Replacements in an antibody Fv against a Polynucleobacter HPF/RaiA protein

The target was an HPF/RaiA family ribosome-associated protein from Polynucleobacter: MNLVLEAGGVIEPEFKVFVQNRVQFSLKKLFWLVHKIKVKYSVEVHSRTACNQICSIEIQTVNCRPIEVSITAKDQRTALEMGLRKIHKLLQKTFHQSQQYGRISRRILR

The starting Fv, numbered sequentially along each chain: VH: EVQLQQSGPELVQPGASVKISCKTSGYNIKLQATHWVKQSHGKSLEWIGGIMPLFDAKSYKQSFKDKATLTVDKSSSTAYMELNSLTSEDSAVYYCATSIGDYWGQGTLVTVSA VL: DILLTQSPAILSVSPGERVSFSCRASQSVLNGLHWFQQRINGSPRLLIEYASKLESGIPSRFSGSGSGTDFTLTINSVESEDIADYYCQQSAQRPYTFGSGTKLEIK

Here is the predicted structure of the unmutated complex.
Amino acid sequence: MNLVLEAGGVIEPEFKVFVQNRVQFSLKKLFWLVHKIKVKYSVEVHSRTACNQICSIEIQTVNCRPIEVSITAKDQRTALEMGLRKIHKLLQKTFHQSQQYGRISRRILR
Amino acid sequence: EVQLQQSGPELVQPGASVKISCKTSGYNIKLQATHWVKQSHGKSLEWIGGIMPLFDAKSYKQSFKDKATLTVDKSSSTAYMELNSLTSEDSAVYYCATSIGDYWGQGTLVTVSA
Amino acid sequence: DILLTQSPAILSVSPGERVSFSCRASQSVLNGLHWFQQRINGSPRLLIEYASKLESGIPSRFSGSGSGTDFTLTINSVESEDIADYYCQQSAQRPYTFGSGTKLEIK
Repeated sequence: MNLVLEAGGVIEPEFKVFVQNRVQFSLKKLFWLVHKIKVKYSVEVHSRTACNQICSIEIQTVNCRPIEVSITAKDQRTALEMGLRKIHKLLQKTFHQSQQYGRISRRILR
Repeated sequence: EVQLQQSGPELVQPGASVKISCKTSGYNIKLQATHWVKQSHGKSLEWIGGIMPLFDAKSYKQSFKDKATLTVDKSSSTAYMELNSLTSEDSAVYYCATSIGDYWGQGTLVTVSA
Repeated sequence: DILLTQSPAILSVSPGERVSFSCRASQSVLNGLHWFQQRINGSPRLLIEYASKLESGIPSRFSGSGSGTDFTLTINSVESEDIADYYCQQSAQRPYTFGSGTKLEIK
């Protein structure tokens, strides 16, 4: 697996560590289904809103069909948490044997 | 710029061990799996195993499980593969590579001779 | 383990010809198949990822097609620099496996 973090601006080192820890926690039992995860931050340029943080999460799986989620929230941490929750749910649906709570199929890895 | 720089050629006797290094730059070694690949002379490539530090995880092809040991030193951004109990069948070029193989080391020739 | 069968073992063509490399998997790998070039004394070089996605910096004369079990690498107009061995590799199931390779020769 390859974890890539991208943004248009400077990302604080502490926030990089936060992203790594949240990805590690969220995908701890599913990472063997993922070949690449890219977390990208941007800001929605919109005259009606003060500031919107966009977190886009793209995953390349073992079958290589990309799964992408984009979340807009008030802050980067909230956008990440919501995005990772959606990704986790989509990975479980994509892999039938992982639909049962907390279980990872070893047959897919073998 | 991503680079993987491997240690130099090894000439060893049967029964010895060798530790091949793969020094990485241009990315965070914690965040990407490192794979190891064997190529015997005139033959195809064979996946040995991989290591993913973020998840503290290693995976080996069954035939290499008792032959190879994969480690990573995050402080030096260096991956290692140790090969034990060497025989002439272990004579090959050994590569390290990134997760999907978009970057490779230059290869390390291991020659096992009596 | 998933067996990848490449055919033919050797392709011999003239410059400017179109050439195709075949790779067949013993079971479905969906799109988890990648193509590598290896020149003499060189490291493998990724050409095509996920069956059909051209890697950045690879000439557009290279293309990939297929899914499931049957895959094709195509060079639209062969150049002398394309003399190399070509390997397919599947990443869909561990252990990851490579094909036996096809050698491209230029007449």

All structures and effects on binding below were computed predictions, not measurements.

The first design combined light-chain Leu30→Lys and Gly32→Asn, and predicted affinity fell sharply against the starting template. Leu30 had packed on target Asn63, while Gly32 had only grazed the Val62–Asn63 loop. The variant had no reliable pose, so neither replacement could be singled out.

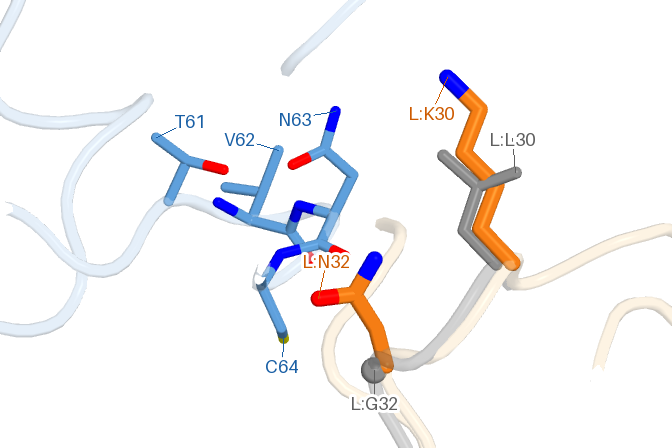
Light-chain Leu30→Lys and Gly32→Asn overlaid on the template pose near target Val62 and Asn63, with old side chains gray, new ones orange and target residues blue. In every panel, a dashed line is a polar contact in that particular model; the discussion ignores those that don't recur across predictions.

Heavy-chain Lys30→Tyr and Asp102→Glu, with light-chain Leu30→Gly, were predicted to destabilize the complex greatly. The pose shifted: Tyr30 packed on target Phe95, whereas Lys30 had lain near target Gln20, and Glu102 brushed target Lys28. Light-chain Gly30 lost the contact with target Asn63, and heavy-chain Leu31 came off target Leu3. The new aromatic contact apparently did not cover those losses.

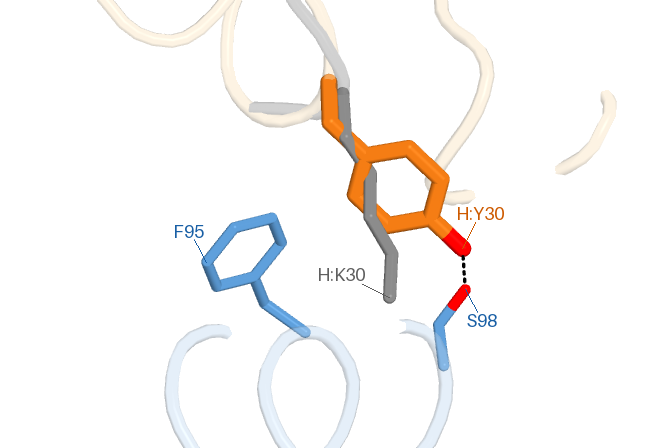
Heavy-chain Lys30→Tyr by target Phe95 and Ser98, with the old binder overlaid on the new pose.

With heavy-chain Leu31→Gln and Phe55→Ile, predicted affinity dropped steeply. Leu31 had formed a backbone hydrogen bond with target Leu3 and packed on Leu3 and Gln20. Phe55 had rested against target Met1, Gln24, Leu27, Lys28 and Phe31. Two hydrophobic contacts were altered at once, and no dependable pose emerged.

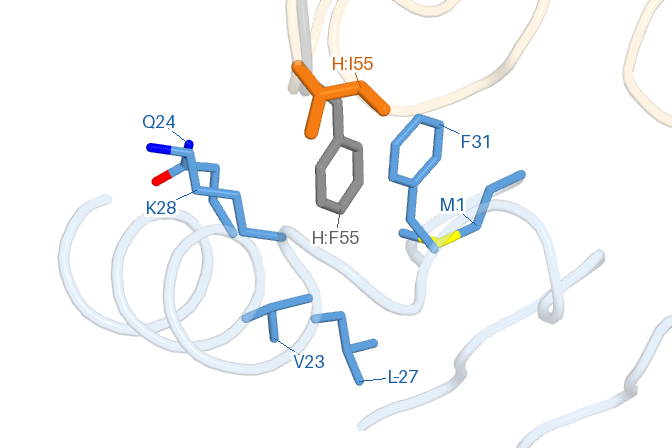
Heavy-chain Phe55→Ile overlaid on the template pose among target Met1, Gln24, Leu27, Lys28 and Phe31.

Heavy-chain Leu31→Ser alone caused a large decrease in predicted affinity, with no trustworthy pose. Serine could in principle make the same backbone bond to target Leu3, which suggested that leucine's side-chain packing on Leu3 and Gln20 helped hold that pairing in place.

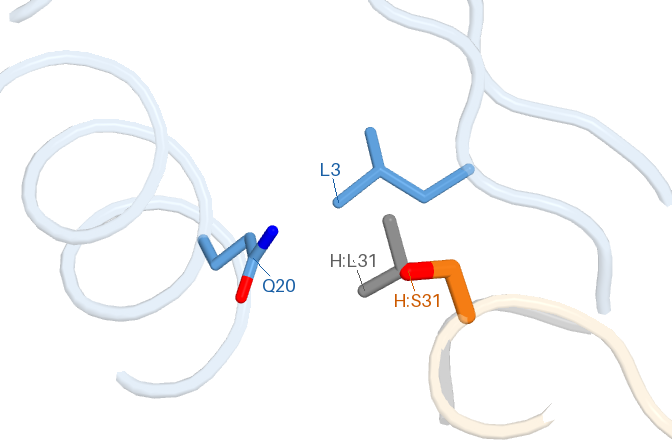
Heavy-chain Leu31→Ser overlaid on the template pose beside target Leu3 and Gln20.

Light-chain Gly32→Trp was predicted to destabilize the complex severely. The glycine had sat at the edge of target Val62 and Asn63, and the variant could not be placed with confidence. There was probably no room for an indole beside that loop.

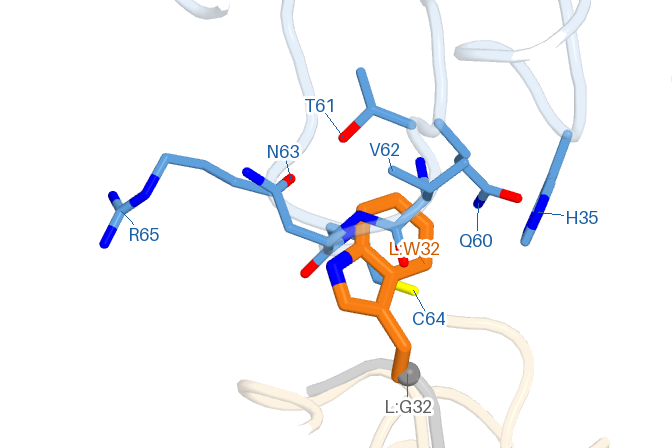
Light-chain Gly32→Trp overlaid on the template pose near target His35 and Gln60 through Arg65.

Predicted affinity also decreased greatly with heavy-chain Phe55→Trp, which left the pose uncertain. Tryptophan kept the aromatic character, so the site between target Met1 and the helical residues Gln24, Leu27 and Phe31 seemed to select for size and shape as well.

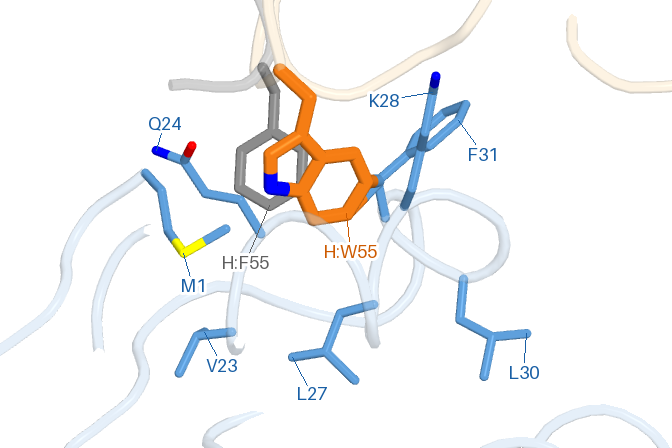
Heavy-chain Phe55→Trp among target Met1, Gln24, Leu27, Lys28 and Phe31.

The next design carried heavy-chain Phe55→Leu with light-chain Ser91→Tyr and Ala92→Phe, and its predicted affinity was far lower. Ser91 had lightly touched target His35 and Val62, and Ala92 had just reached Val62. Crowding there and loss of the Phe55 ring were both plausible causes, but no reliable pose was available to separate them.

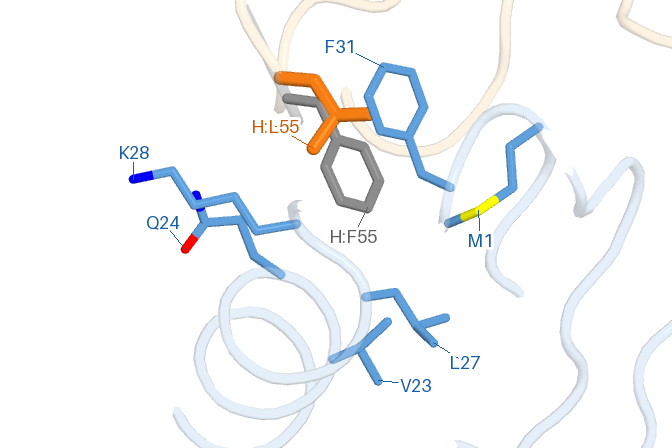
Heavy-chain Phe55→Leu overlaid on the template pose beside target Met1, Leu27 and Phe31.

Light-chain Ala92→Trp by itself was predicted to be strongly destabilizing, and no convincing pose was found. Alanine's faint contact with target Val62 apparently did not mark a cavity that a large ring could fill.

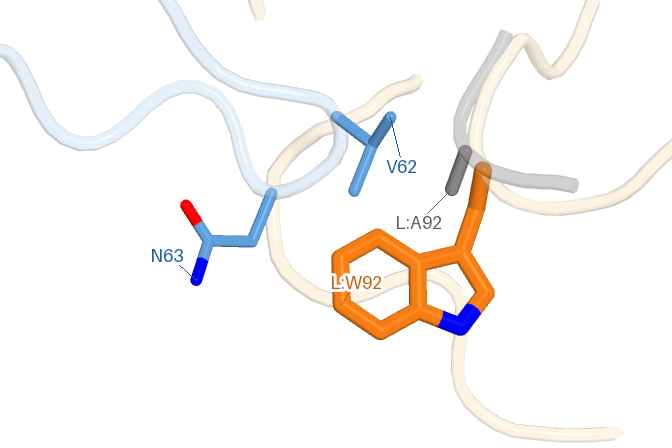
Light-chain Ala92→Trp overlaid on the template pose next to target Val62 and Asn63.

Heavy-chain Leu31→Ile and Ala33→Gly, together with light-chain Leu30→Arg, produced a large fall in predicted affinity. Leu31 and Ala33 had made backbone hydrogen bonds to target Leu3 and Met1, and Leu30 had packed on target Asn63. Different branching and a more flexible backbone may have disturbed the strand pairing, though without a credible pose the cause stayed open.

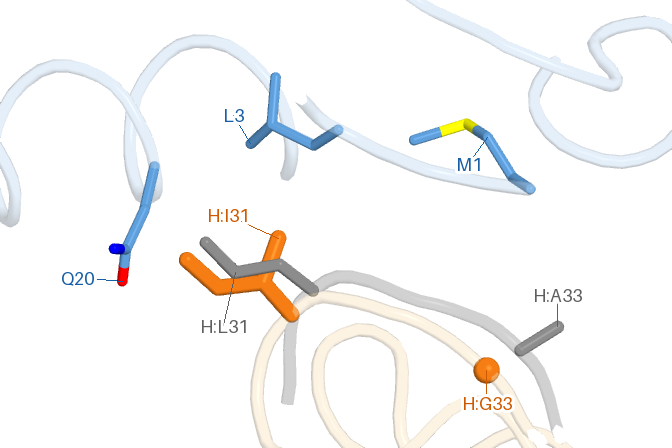
Heavy-chain Leu31→Ile and Ala33→Gly overlaid on the template pose with target Met1, Leu3 and Gln20.

Heavy-chain Ser99→Lys decreased predicted affinity. Serine had hydrogen-bonded to the backbone of target Met1, whereas lysine lost that bond and only skimmed target Asn2 and His35. A positive side chain may have been ill suited to a spot so near the modelled chain's amino terminus.

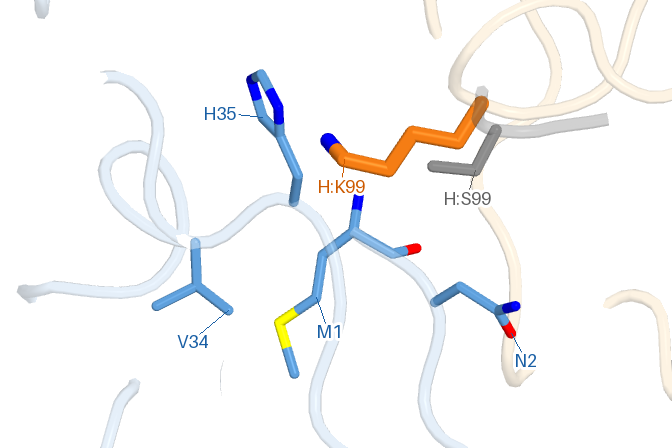
Heavy-chain Ser99→Lys near target Met1, Asn2, Val34 and His35.

Light-chain Tyr50→Ser and Tyr96→Asn were predicted to stabilize the complex, and this design became the template. Tyr50 had packed on target Gln60 and Cys64; serine kept the Cys64 contact and hydrogen-bonded to Gln60. Asn96 gave up tyrosine's marginal contact with target His35. Elsewhere, light-chain Asn31 and Gly32 gained backbone bonds to target Asn63, and heavy-chain Ile100 packed on target Lys36. Removing bulk probably let the light chain settle closer, although the two replacements were not tested separately.

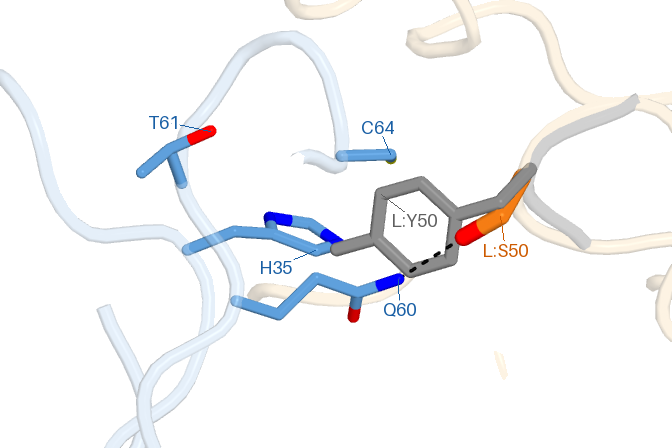
Light-chain Tyr50→Ser beside target Gln60 and Cys64.

On that template, heavy-chain Phe55→Ser and Ser59→Gly with light-chain Arg94→Lys cut predicted affinity drastically, leaving no reliable pose. Neither Ser59 nor Arg94 had held a steady target contact, so losing the Phe55 ring was the likeliest explanation, though it was not isolated.

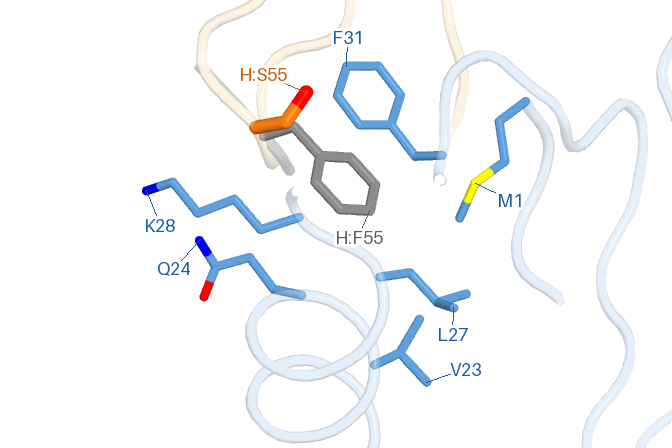
Heavy-chain Phe55→Ser overlaid on the template pose among target Met1, Gln24, Leu27, Lys28 and Phe31.

Pairing heavy-chain Phe55→Leu with light-chain Gly32→Ala was predicted to destabilize the complex heavily. Gly32 had been backbone-bonded to target Asn63, where even a methyl group might have intruded, and leucine lacked phenylalanine's broad, flat face. The pose was too uncertain to say which mattered.

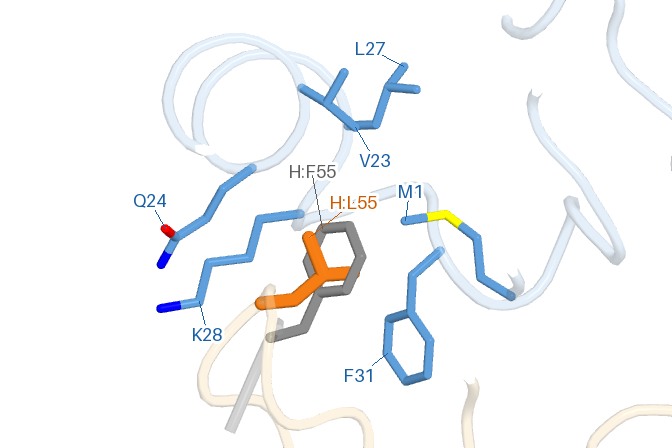
Heavy-chain Phe55→Leu beside target Met1, Gln24, Leu27, Lys28 and Phe31.

With heavy-chain Ser99→Glu, predicted affinity increased, and the replacement was carried into the template. Glutamate kept the hydrogen bond to the target Met1 backbone, added one to target His35, and packed on both residues. Heavy-chain Met52 also gained packing on target Phe31. Given the earlier lysine result, the site appeared to prefer an acidic hydrogen-bond acceptor long enough to bridge Met1 and His35.

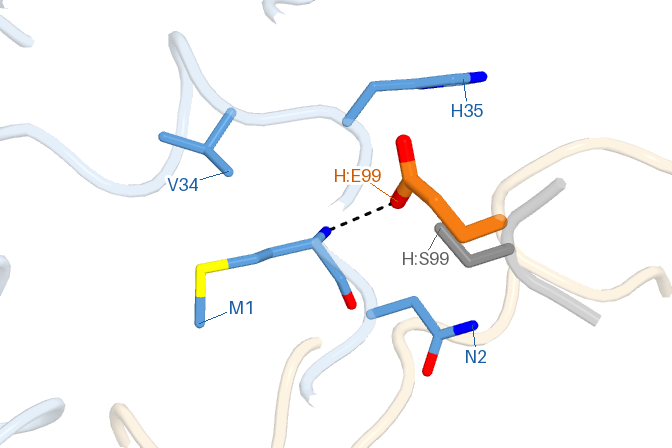
Heavy-chain Ser99→Glu near target Met1, Asn2, Val34 and His35.

A design with heavy-chain Phe55→Tyr, Glu99→Ile and Ile100→Tyr showed a steep decrease in predicted affinity. Isoleucine could not make glutamate's side-chain hydrogen bonds, Ile100 had packed on target His35 and Lys36, and Tyr55 added a hydroxyl to a largely nonpolar site. No dependable pose remained, and any of them could have contributed.

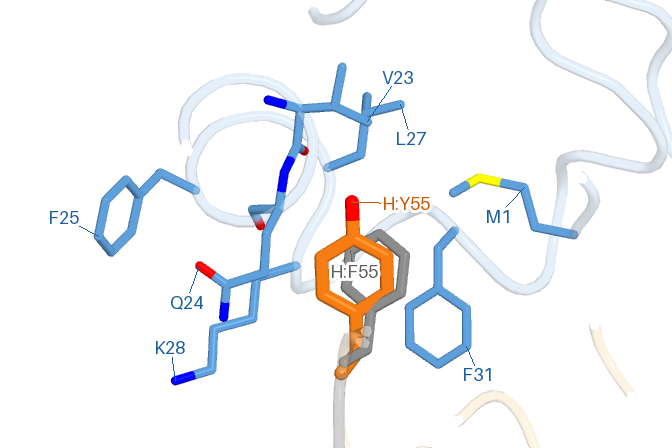
Heavy-chain Phe55→Tyr overlaid on the template pose near target Met1, Gln24, Leu27 and Phe31.

Light-chain Ala92→Leu was predicted to destabilize the complex. In this template, alanine had packed on target Asn63 and made a backbone bond to Val62. Leucine packed on both but lost the bond, and the hydrogen bonds from light-chain Asn31 and Gly32 to target Asn63 and from Ser91 to target Val62 disappeared too. Consistent with the tryptophan result, extra bulk seemed to hold the loop away from its backbone partners.

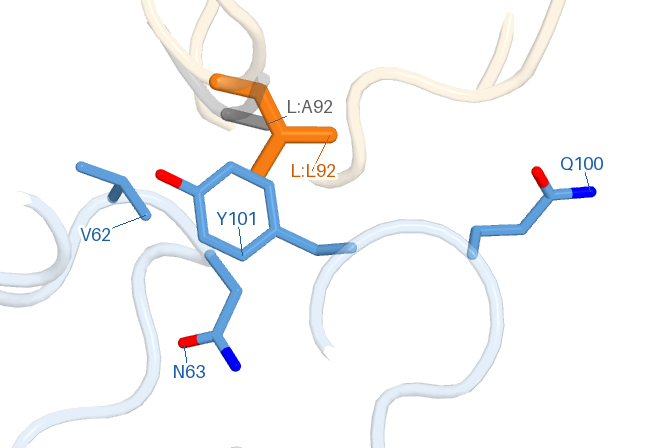
Light-chain Ala92→Leu near target Val62, Asn63, Gln100 and Tyr101.

Heavy-chain Lys58→Arg and Ser59→Lys, with light-chain Glu55→Lys, raised predicted affinity and gave a new template. Lys59 packed on target Trp32, where serine had made no steady contact, and Arg58 grazed the same tryptophan, whereas Lys58 had grazed target Arg110. Light-chain position 55 had no steady contact before or after. Heavy-chain Lys30 gained a hydrogen bond to target Gln20, and light-chain Arg94 gained one to the Trp32 backbone. Long cationic side chains suit an indole face, which may explain the gain, but no single replacement could be credited.

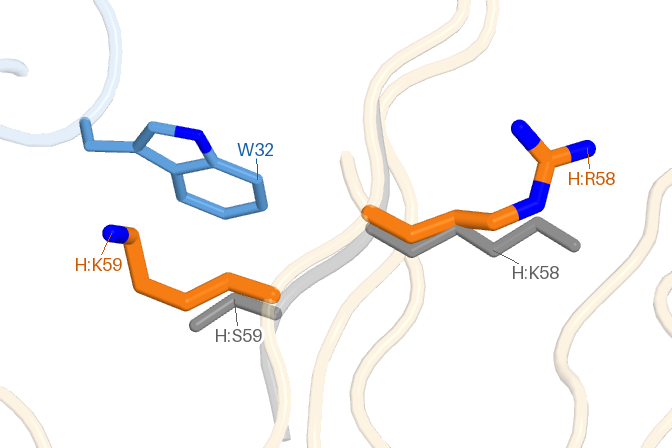
Heavy-chain Lys58→Arg and Ser59→Lys beside target Trp32.

Heavy-chain Ala33→Val with light-chain Leu30→Val left predicted affinity essentially unchanged, so the template stayed. Val33 kept the backbone bond to target Met1 and added packing on Met1 and Trp32, while Val30 kept target Asn63 and reached Arg65. The added contacts did not explain the lack of a net gain.

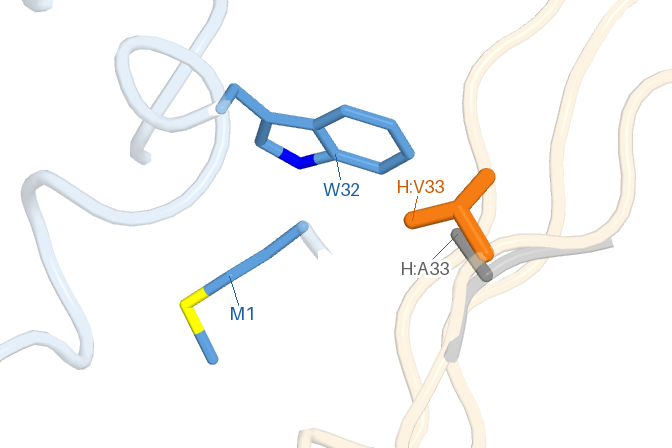
Heavy-chain Ala33→Val beside target Met1 and Trp32.

The best design therefore carried heavy-chain Lys58→Arg, Ser59→Lys and Ser99→Glu, and light-chain Tyr50→Ser, Glu55→Lys and Tyr96→Asn. Its interface was confidently modelled, and its predicted affinity was far above that of the starting Fv.

Its sequences were: VH: EVQLQQSGPELVQPGASVKISCKTSGYNIKLQATHWVKQSHGKSLEWIGGIMPLFDARKYKQSFKDKATLTVDKSSSTAYMELNSLTSEDSAVYYCATEIGDYWGQGTLVTVSA VL: DILLTQSPAILSVSPGERVSFSCRASQSVLNGLHWFQQRINGSPRLLIESASKLKSGIPSRFSGSGSGTDFTLTINSVESEDIADYYCQQSAQRPNTFGSGTKLEIK

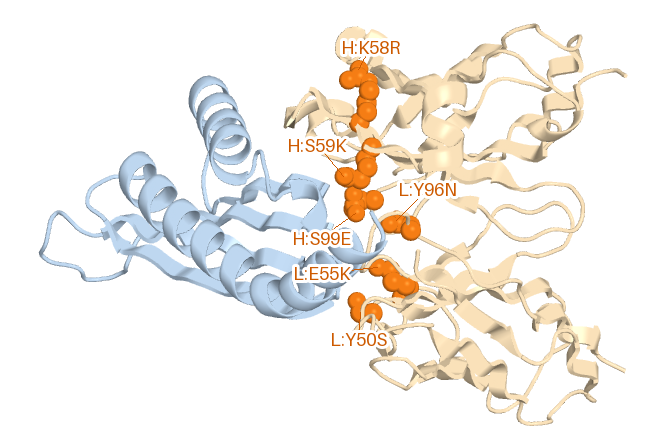
The final complex, with the target pale blue, the binder pale orange and side chains that differ from the start as orange spheres.

Overall, the predictions favored a heavy chain paired with the target's first strand through the backbones of positions 31 and 33, with leucine at 31 and phenylalanine at 55 against target Met1, Leu27 and Phe31. Every design that altered Leu31 or Phe55 fared far worse, although only Leu31→Ser and Phe55→Trp were tested alone. At heavy-chain 99, they favored glutamate bridging target Met1 and His35, and disfavored lysine. Long basic side chains near target Trp32 looked helpful as part of a group.

On the light chain, the predictions favored small residues that let backbone hydrogen bonds form with the target's Val62–Asn63 loop: glycine at 32, alanine at 92 and, in combination with Asn96, serine at 50. Leucine or valine was tolerated at light-chain 30. The clearest thing to avoid was added bulk at light-chain 32 and 92, where sparse contacts did not seem to mean spare room.